User: The target is an interleukin-4-like protein from Scyliorhinus: MSQALKAVILLFILASVKCKFQTALKEVIQDLSEEKISCGDTMIHNVDFRMHKCANVSEVFCKAAKALGNIIHNHNCQQFNVFRMYVQTTAIGQNINCTVNEDEEVDLNTFLRGLRIFSKFVRRNSCKL

The starting design is a 63-residue minibinder: MRELTDEQVRRIYKLARGEMSDDEFLDFIAEMLTVEEMIQFLDEFKDYPDERRRLREKIKEKQ

Modelled complex:
């Protein structure tokens, strides 16, 4: 059976993922705190995680999910906790449409540090979606 | 929308890496999809008659 059919159904499953916002946020912070990322030198499209306003939460997580999805789908990073962060950020940011600046890149370590800081801001300030 | 367990995320990752066999895949989608969703996908299996028959069996088991 073709991988193309499997990919279509996988995309459908990911699009239907439901995750409680607070649970997804805790898991992102925990994943970023616990393990070194072996693909940390991988280049990823930049996201401005310094937009520390609750109104920006969905947009920032939508952009983060798209950037992470790019490196996963291109096989640039195959580490499980990076894939889990892709699933969790997708769940948080899935209800909006966003665009990523494809002309700017940073290393994955820098990206994940920014994501961690933003996620802690969101949790500390009890932001709502 | 569906809440995912850690085990389900691991299986999604296995599927995304192309490491899931056809048998594992059919078991997984029967767990993850509703009956209505599996019925909607039957037409996509038209070129895979054995797997389509097995998907119909899983639909019946869940009904």
């Amino acid at each position: 059976m073709s991988q193309a059919l499997k990919a279509v159904i996988l995309l459908f499953i990911l699009a239907s993922v439901k995750c409680k916002f607070q649970t997804a946020l805790k898991e992102v912070i925990q994943d970023l705190s616990e393990e070194k990322i072996s693909c940390g030198d991988t280049m990823i499209h930049n996201v401005d995680f310094r937009m520390h306003k609750c109104a920006n939460v969905s947009e920032v997580f939508c952009k983060a999910a798209k950037a992470l999805g790019n490196i996963i789908h291109n096989h640039n990073c195959q580490q499980f906790n990076v894939f889990r962060m892709y699933v969790q950020t997708t769940a948080i940011g899935q209800n909006i449409n966003c665009t990523v600046n494809e002309d700017e890149e940073v290393d994955l370590n820098t990206f994940l540090r920014g994501l961690r800081i933003f996620s802690k801001f969101v949790r500390r300030n009890s932001c709502k979606l | 929308m569906r809440e995912l367990t850690d085990e389900q995320v691991r299986r999604i990752y296995k599927l995304a890496r192309g490491e899931m066999s056809d048998d594992e895949f059919l078991d997984f989608i029967a767990e993850m999809l509703t009956v209505e969703e599996m019925i909607q996908f039957l037409d996509e299996f038209k070129d895979y008659p054995d797997e389509r028959r097995r998907l119909r069996e899983k639909i019946k088991e869940k009904q």

Where do they meet?

Model: The binder's helices cover a largely hydrophobic stretch of the target from Met1 to Lys18, and its first helix also reaches target Gln78, Phe80, Phe83 and Arg84. All structures and outcomes here are computed, not measured.

User: Would lysine in place of the binder's Arg2 compromise its hold on the target?

Model: Unlikely; the predicted hold stays about the same, so the starting design remains the current lead. This loop residue keeps its backbone hydrogen bond to target Lys18 and loses the one to Ser16. Bonding through the backbone may explain why either positive side chain serves.

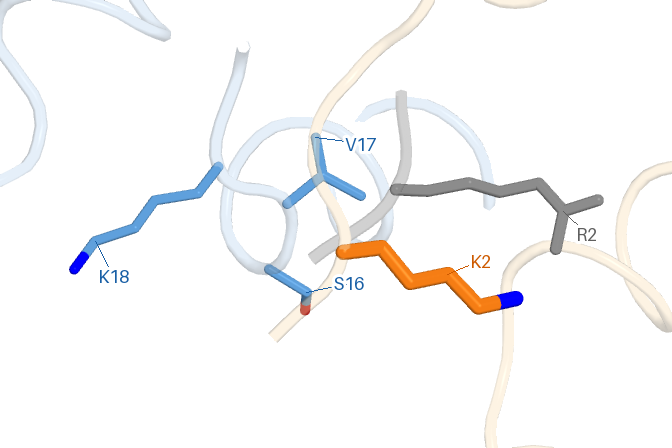
Lysine (orange) in place of binder Arg2 (gray), with target Ser16, Val17 and Lys18 (blue). Throughout, dashed lines are the polar contacts of just the one model drawn; only those that persist from model to model count as bonds in the text.

User: With glutamine in place of Glu37, would the binder lose grip?

Model: No, its modelled grip is about the same, and the edit is not kept. Both side chains rest against target Phe12 from the binder's third helix, suggesting that this contact needs no charge.

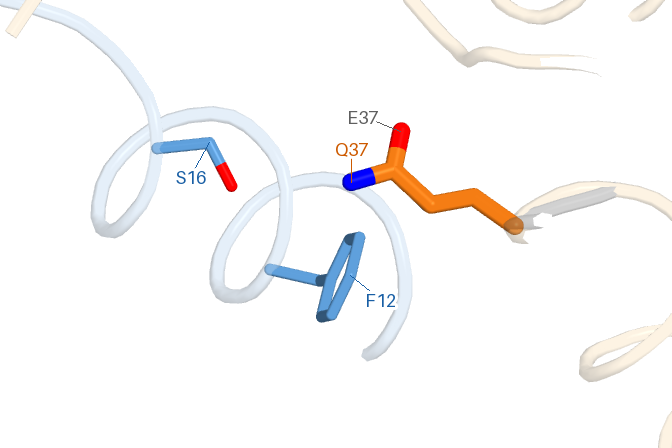
Glutamine in place of Glu37, with the earlier binder overlaid on the new pose, beside target Phe12 and Ser16.

User: With aspartate in place of Tyr13 and leucine in place of Phe25, does it bind more or less avidly?

Model: Less avidly, by prediction. In the current lead, Tyr13 on the first helix lies against target Phe80 and Phe83 and hydrogen-bonds to the Gln78 backbone. Phe25, on the second, covers target Met1, Lys6 and Ile9. Removing both rings may cost hydrophobic packing, but the variant has no reliable placement to inspect.

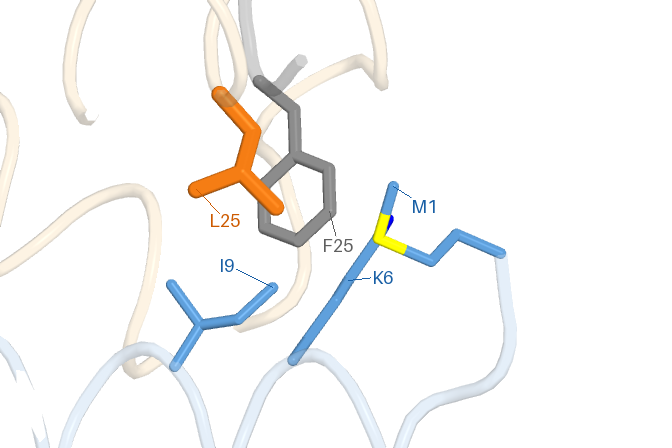
Leucine in place of Phe25, with target Met1, Lys6 and Ile9.

User: Would tryptophan in place of Phe25 and arginine in place of Ile29 compromise the hold?

Model: Yes, the predicted hold weakens. Both original residues meet target Ile9 from the second helix. Extra bulk or a charge could suit that nonpolar patch poorly, though the new contacts are uncertain and neither edit is isolated.

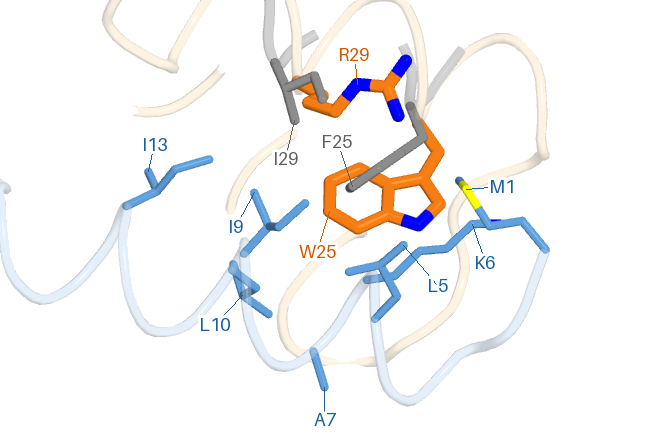
Tryptophan and arginine in place of Phe25 and Ile29, overlaid on the earlier pose near target Met1, Lys6 and Ile9.

User: Would a variant with phenylalanine in place of Tyr13 and tryptophan in place of Phe25 lose grip?

Model: Yes, its computed grip loosens. Phenylalanine lacks a hydroxyl to offer the target's Gln78 backbone, and tryptophan may crowd the area around target Ile9. Without a dependable pose, both explanations remain guesses.

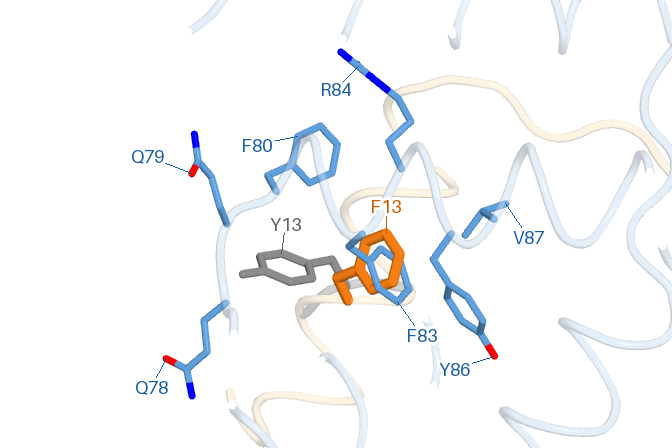
Phenylalanine in place of Tyr13, overlaid on the earlier pose near target Gln78, Phe80 and Phe83.

User: With isoleucine in place of Met32, is binding more or less avid?

Model: Apparently neither; predicted binding looks unchanged, and the current lead stands. Either hydrophobic side chain reaches target Ile13 from the second helix.

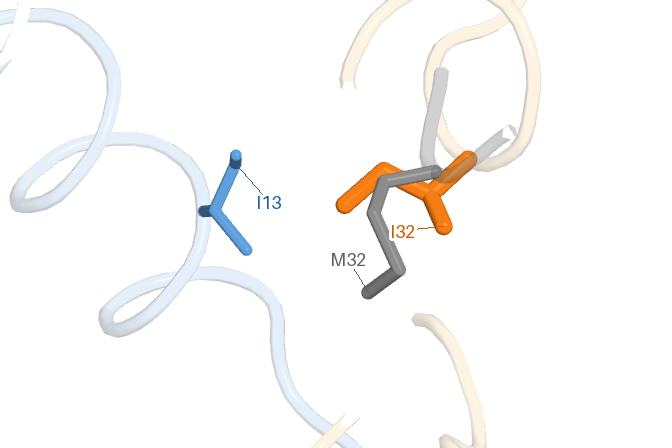
Isoleucine in place of Met32, with target Ile13.

User: Would histidine in place of Ala16 compromise the hold?

Model: Unlikely; the predicted hold tightens greatly, and this variant becomes the current lead. Alanine, on the first helix, only grazes target Leu10 and Phe83. Histidine settles against both, reaches target Ile72 and His75, and hydrogen-bonds to the Ile72 backbone. Its ring seems to fill unused space while supplying a polar partner, outweighing a lost contact between binder Ile12 and target Leu14.

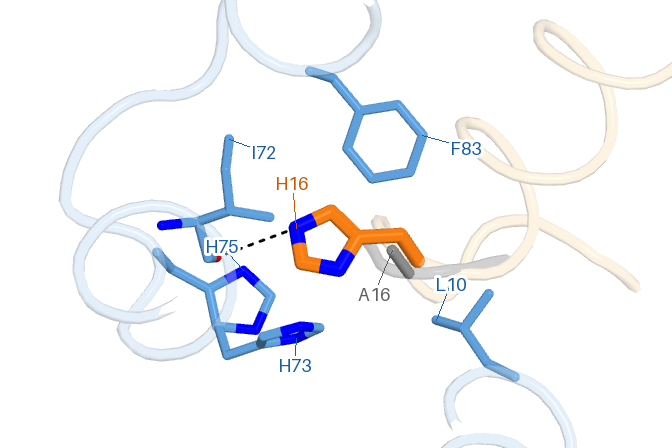
Histidine in place of Ala16, with target Leu10, Ile72, His75 and Phe83.

User: With phenylalanine in place of Asp22, would the binder lose grip?

Model: Yes, its modelled grip loosens sharply. Asp22, on the second helix, forms a salt bridge with target Lys6 and both touches target Met1 and hydrogen-bonds to its backbone. Phenylalanine can make neither polar link and merely brushes Met1, which probably explains the drop. Elsewhere, some contacts form and others break.

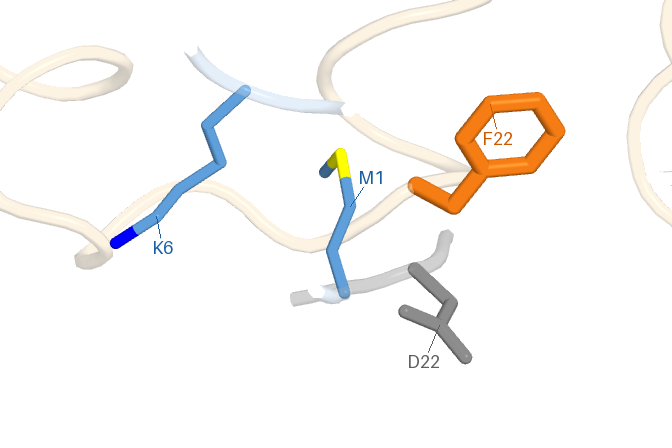
Phenylalanine in place of Asp22, with target Met1 and Lys6.

User: With lysine in place of Tyr13 and histidine in place of Tyr48, does it bind more or less avidly?

Model: Far less avidly, the prediction suggests. In the current lead, Tyr13 bonds to the backbones of target Gln78 and Gln79, while Tyr48, in a loop, bonds to target Ser2 and touches Met1 and Leu5. Lysine may be a poor neighbour for target Phe80 and Phe83, but the variant's placement is too uncertain to tell.

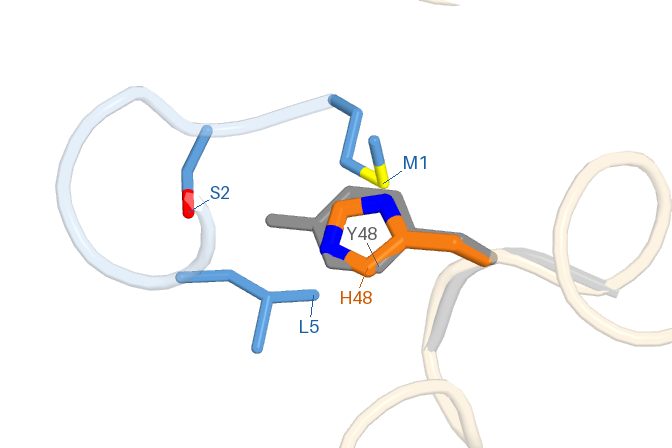
Histidine in place of Tyr48, overlaid on the earlier pose near target Met1, Ser2 and Leu5.

User: Would tyrosine in place of Asp6 and isoleucine in place of Glu37 compromise the hold?

Model: Yes, the computed hold weakens severely. Asp6, on the first helix, sits near the like-charged target Glu27 but forms a salt bridge with target Arg84, which tyrosine cannot do. Branched isoleucine may also fit target Phe12 differently from glutamate. No trustworthy pose emerges to separate these possibilities.

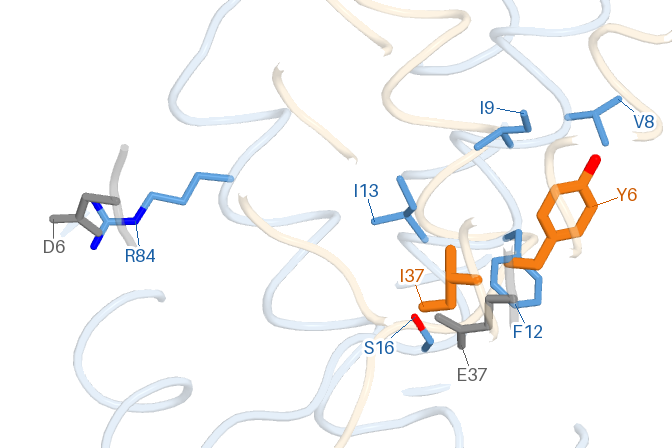
Tyrosine and isoleucine in place of Asp6 and Glu37, overlaid on the earlier pose with target Phe12 and Arg84.

User: Would a variant with phenylalanine in place of Leu4 lose grip?

Model: Yes, its grip is expected to loosen. This loop position still touches target Val17 and now reaches Ile13 too. However, binder Arg2 loses its backbone bond to target Ser16, and binder Ile12 leaves target Leu10. The larger ring may gain its contact by displacing neighbours.

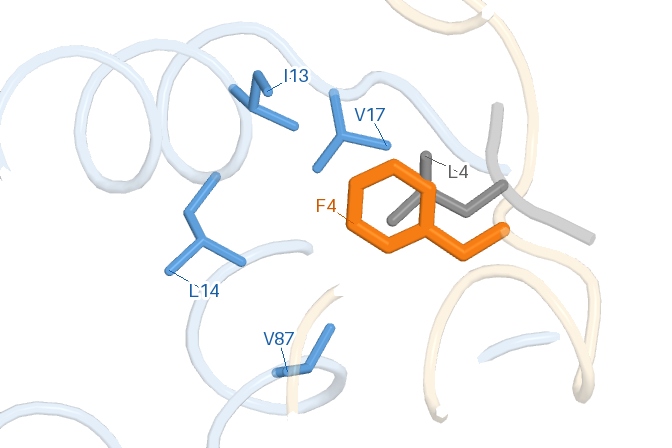
Phenylalanine in place of Leu4, with target Ile13 and Val17.

User: With aspartate in place of Arg10, is binding more or less avid?

Model: Much less avid, as modelled. Both residues touch target Phe80 from the first helix, so the local contact does not explain it. Binder His16 loses target His75, and binder Arg2 its backbone bond to target Ser16, hinting that the charge reversal shifts the wider fit.

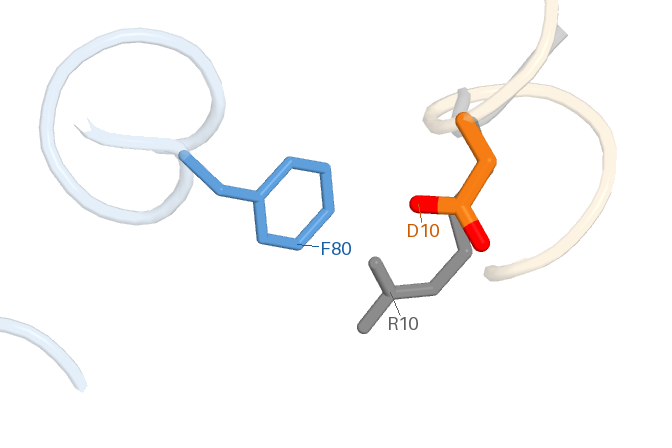
Aspartate in place of Arg10, with target Phe80.

User: Would lysine in place of Arg10 and isoleucine in place of Phe45 compromise the hold?

Model: Yes, the predicted loss is large. Arg10 meets target Phe80, while Phe45 on the third helix spans target Met1, Leu5 and Ile9. Lysine preserves the charge but not the shape, and isoleucine may cover less than the ring. The new arrangement is unresolved, and either edit could be responsible.

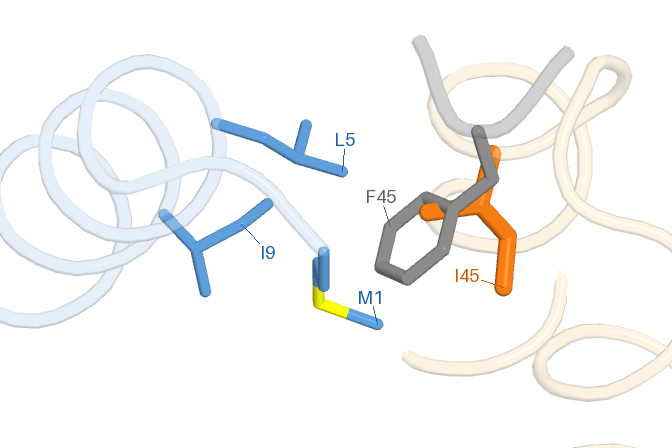
Isoleucine in place of Phe45, with target Met1, Leu5 and Ile9.

User: With asparagine in place of Tyr13 and tyrosine in place of Glu44, would the binder lose grip?

Model: Yes, its computed grip is far looser. Asparagine is probably too short to reproduce tyrosine's packing against target Phe80 and Phe83. Glu44, on the third helix, hardly reaches target Leu5, and the variant cannot be placed well enough to say what a ring does there.

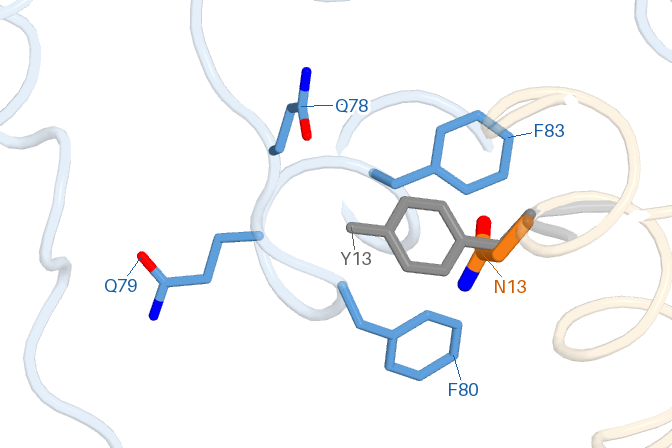
Asparagine in place of Tyr13, overlaid on the earlier pose near target Gln78, Gln79, Phe80 and Phe83.

User: With tyrosine in place of Ser21 and valine in place of Glu51, does it bind more or less avidly?

Model: Less avidly, according to the prediction. Loop position 21 still only skims target Lys6, and position 51, on the fourth helix, still touches target Met1. The contacts leave this decline unexplained.

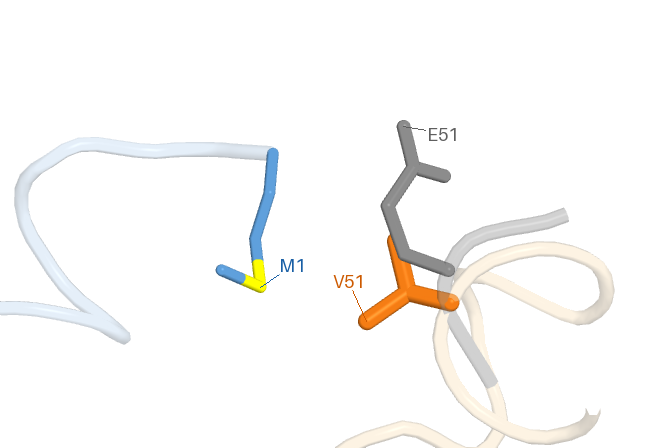
Valine in place of Glu51, with target Met1.

User: Would aspartate in place of Tyr13 and proline in place of Ser21 compromise the hold?

Model: Yes, the modelled hold is much weaker. Aspartate keeps contact with target Phe83 but loses Phe80 and the bonds to the Gln78 and Gln79 backbones. Binder Arg2 also loses its bonds to target Ser16 and Lys18. Proline, like serine, scarcely meets target Lys6, though it could contribute by stiffening the loop.

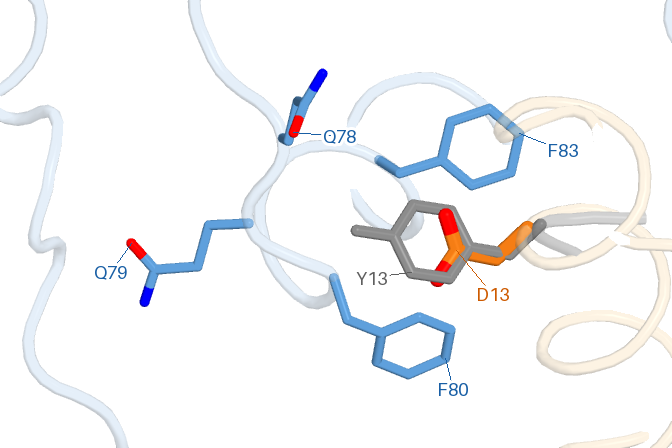
Aspartate in place of Tyr13, with target Gln78, Gln79, Phe80 and Phe83.

User: Would a variant with leucine in place of Ile12 and histidine in place of Tyr48 lose grip?

Model: No, its predicted grip tightens, making it the current lead. On the first helix, leucine keeps target Leu10 and Phe83 and adds Ile13 and Leu14. Nearby, binder Val9 gains packing against target Arg84, and binder Tyr13 against target Gln79. Histidine retains target Met1 but gives up Leu5 and the bonds to Ser2. Leucine's branching may fit the hydrophobic surface better, but the gain belongs to the pair.

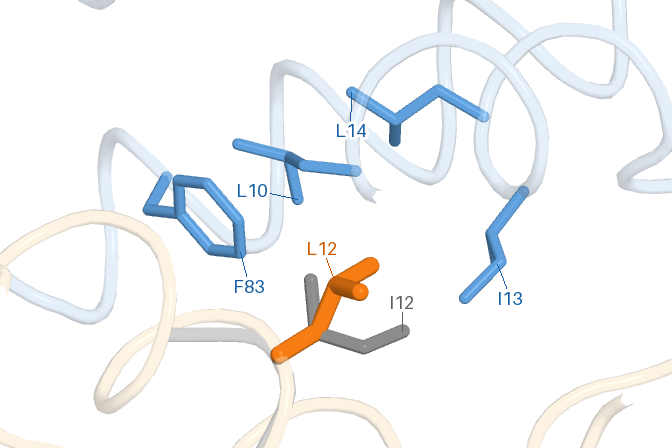
Leucine in place of Ile12, with target Leu10, Ile13, Leu14 and Phe83.

User: Which design comes out best overall?

Model: The one carrying Leu12, His16 and His48, which has a confidently modelled interface and is predicted to bind far better than the start: MRELTDEQVRRLYKLHRGEMSDDEFLDFIAEMLTVEEMIQFLDEFKDHPDERRRLREKIKEKQ

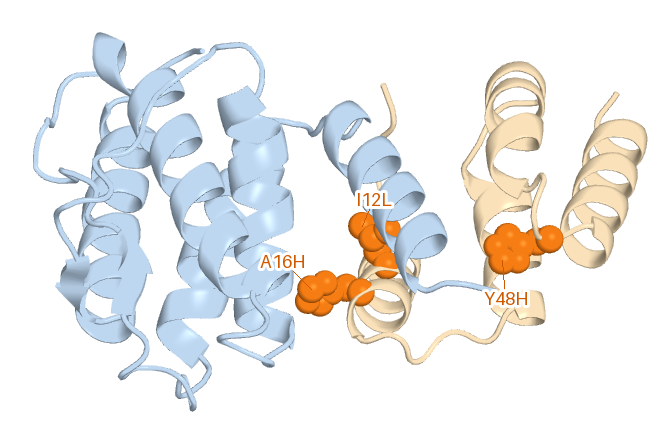
The final complex, with the target pale blue, the binder pale orange and the changed side chains as orange spheres.

User: What does this target want from a binder?

Model: The predictions favor broad hydrophobic coverage secured by a few polar links. The clearest gain is histidine at binder position 16, packing between target Leu10, His75 and Phe83 and bonding to the Ile72 backbone. Single edits also support keeping binder Asp22 opposite target Lys6, arginine over aspartate at 10, and leucine over phenylalanine at 4.

Paired edits suggest, less firmly, leucine at binder position 12, tyrosine at 13 against target Phe80 and Phe83, and phenylalanines at 25 and 45 over target Met1 and Ile9. Binder positions 2, 32 and 37 accept similar side chains with little predicted change.

The predictions argue against trading a salt bridge for a ring, adding bulk that disturbs neighbouring contacts, or putting small or charged residues where aromatic ones cover the target's nonpolar surface.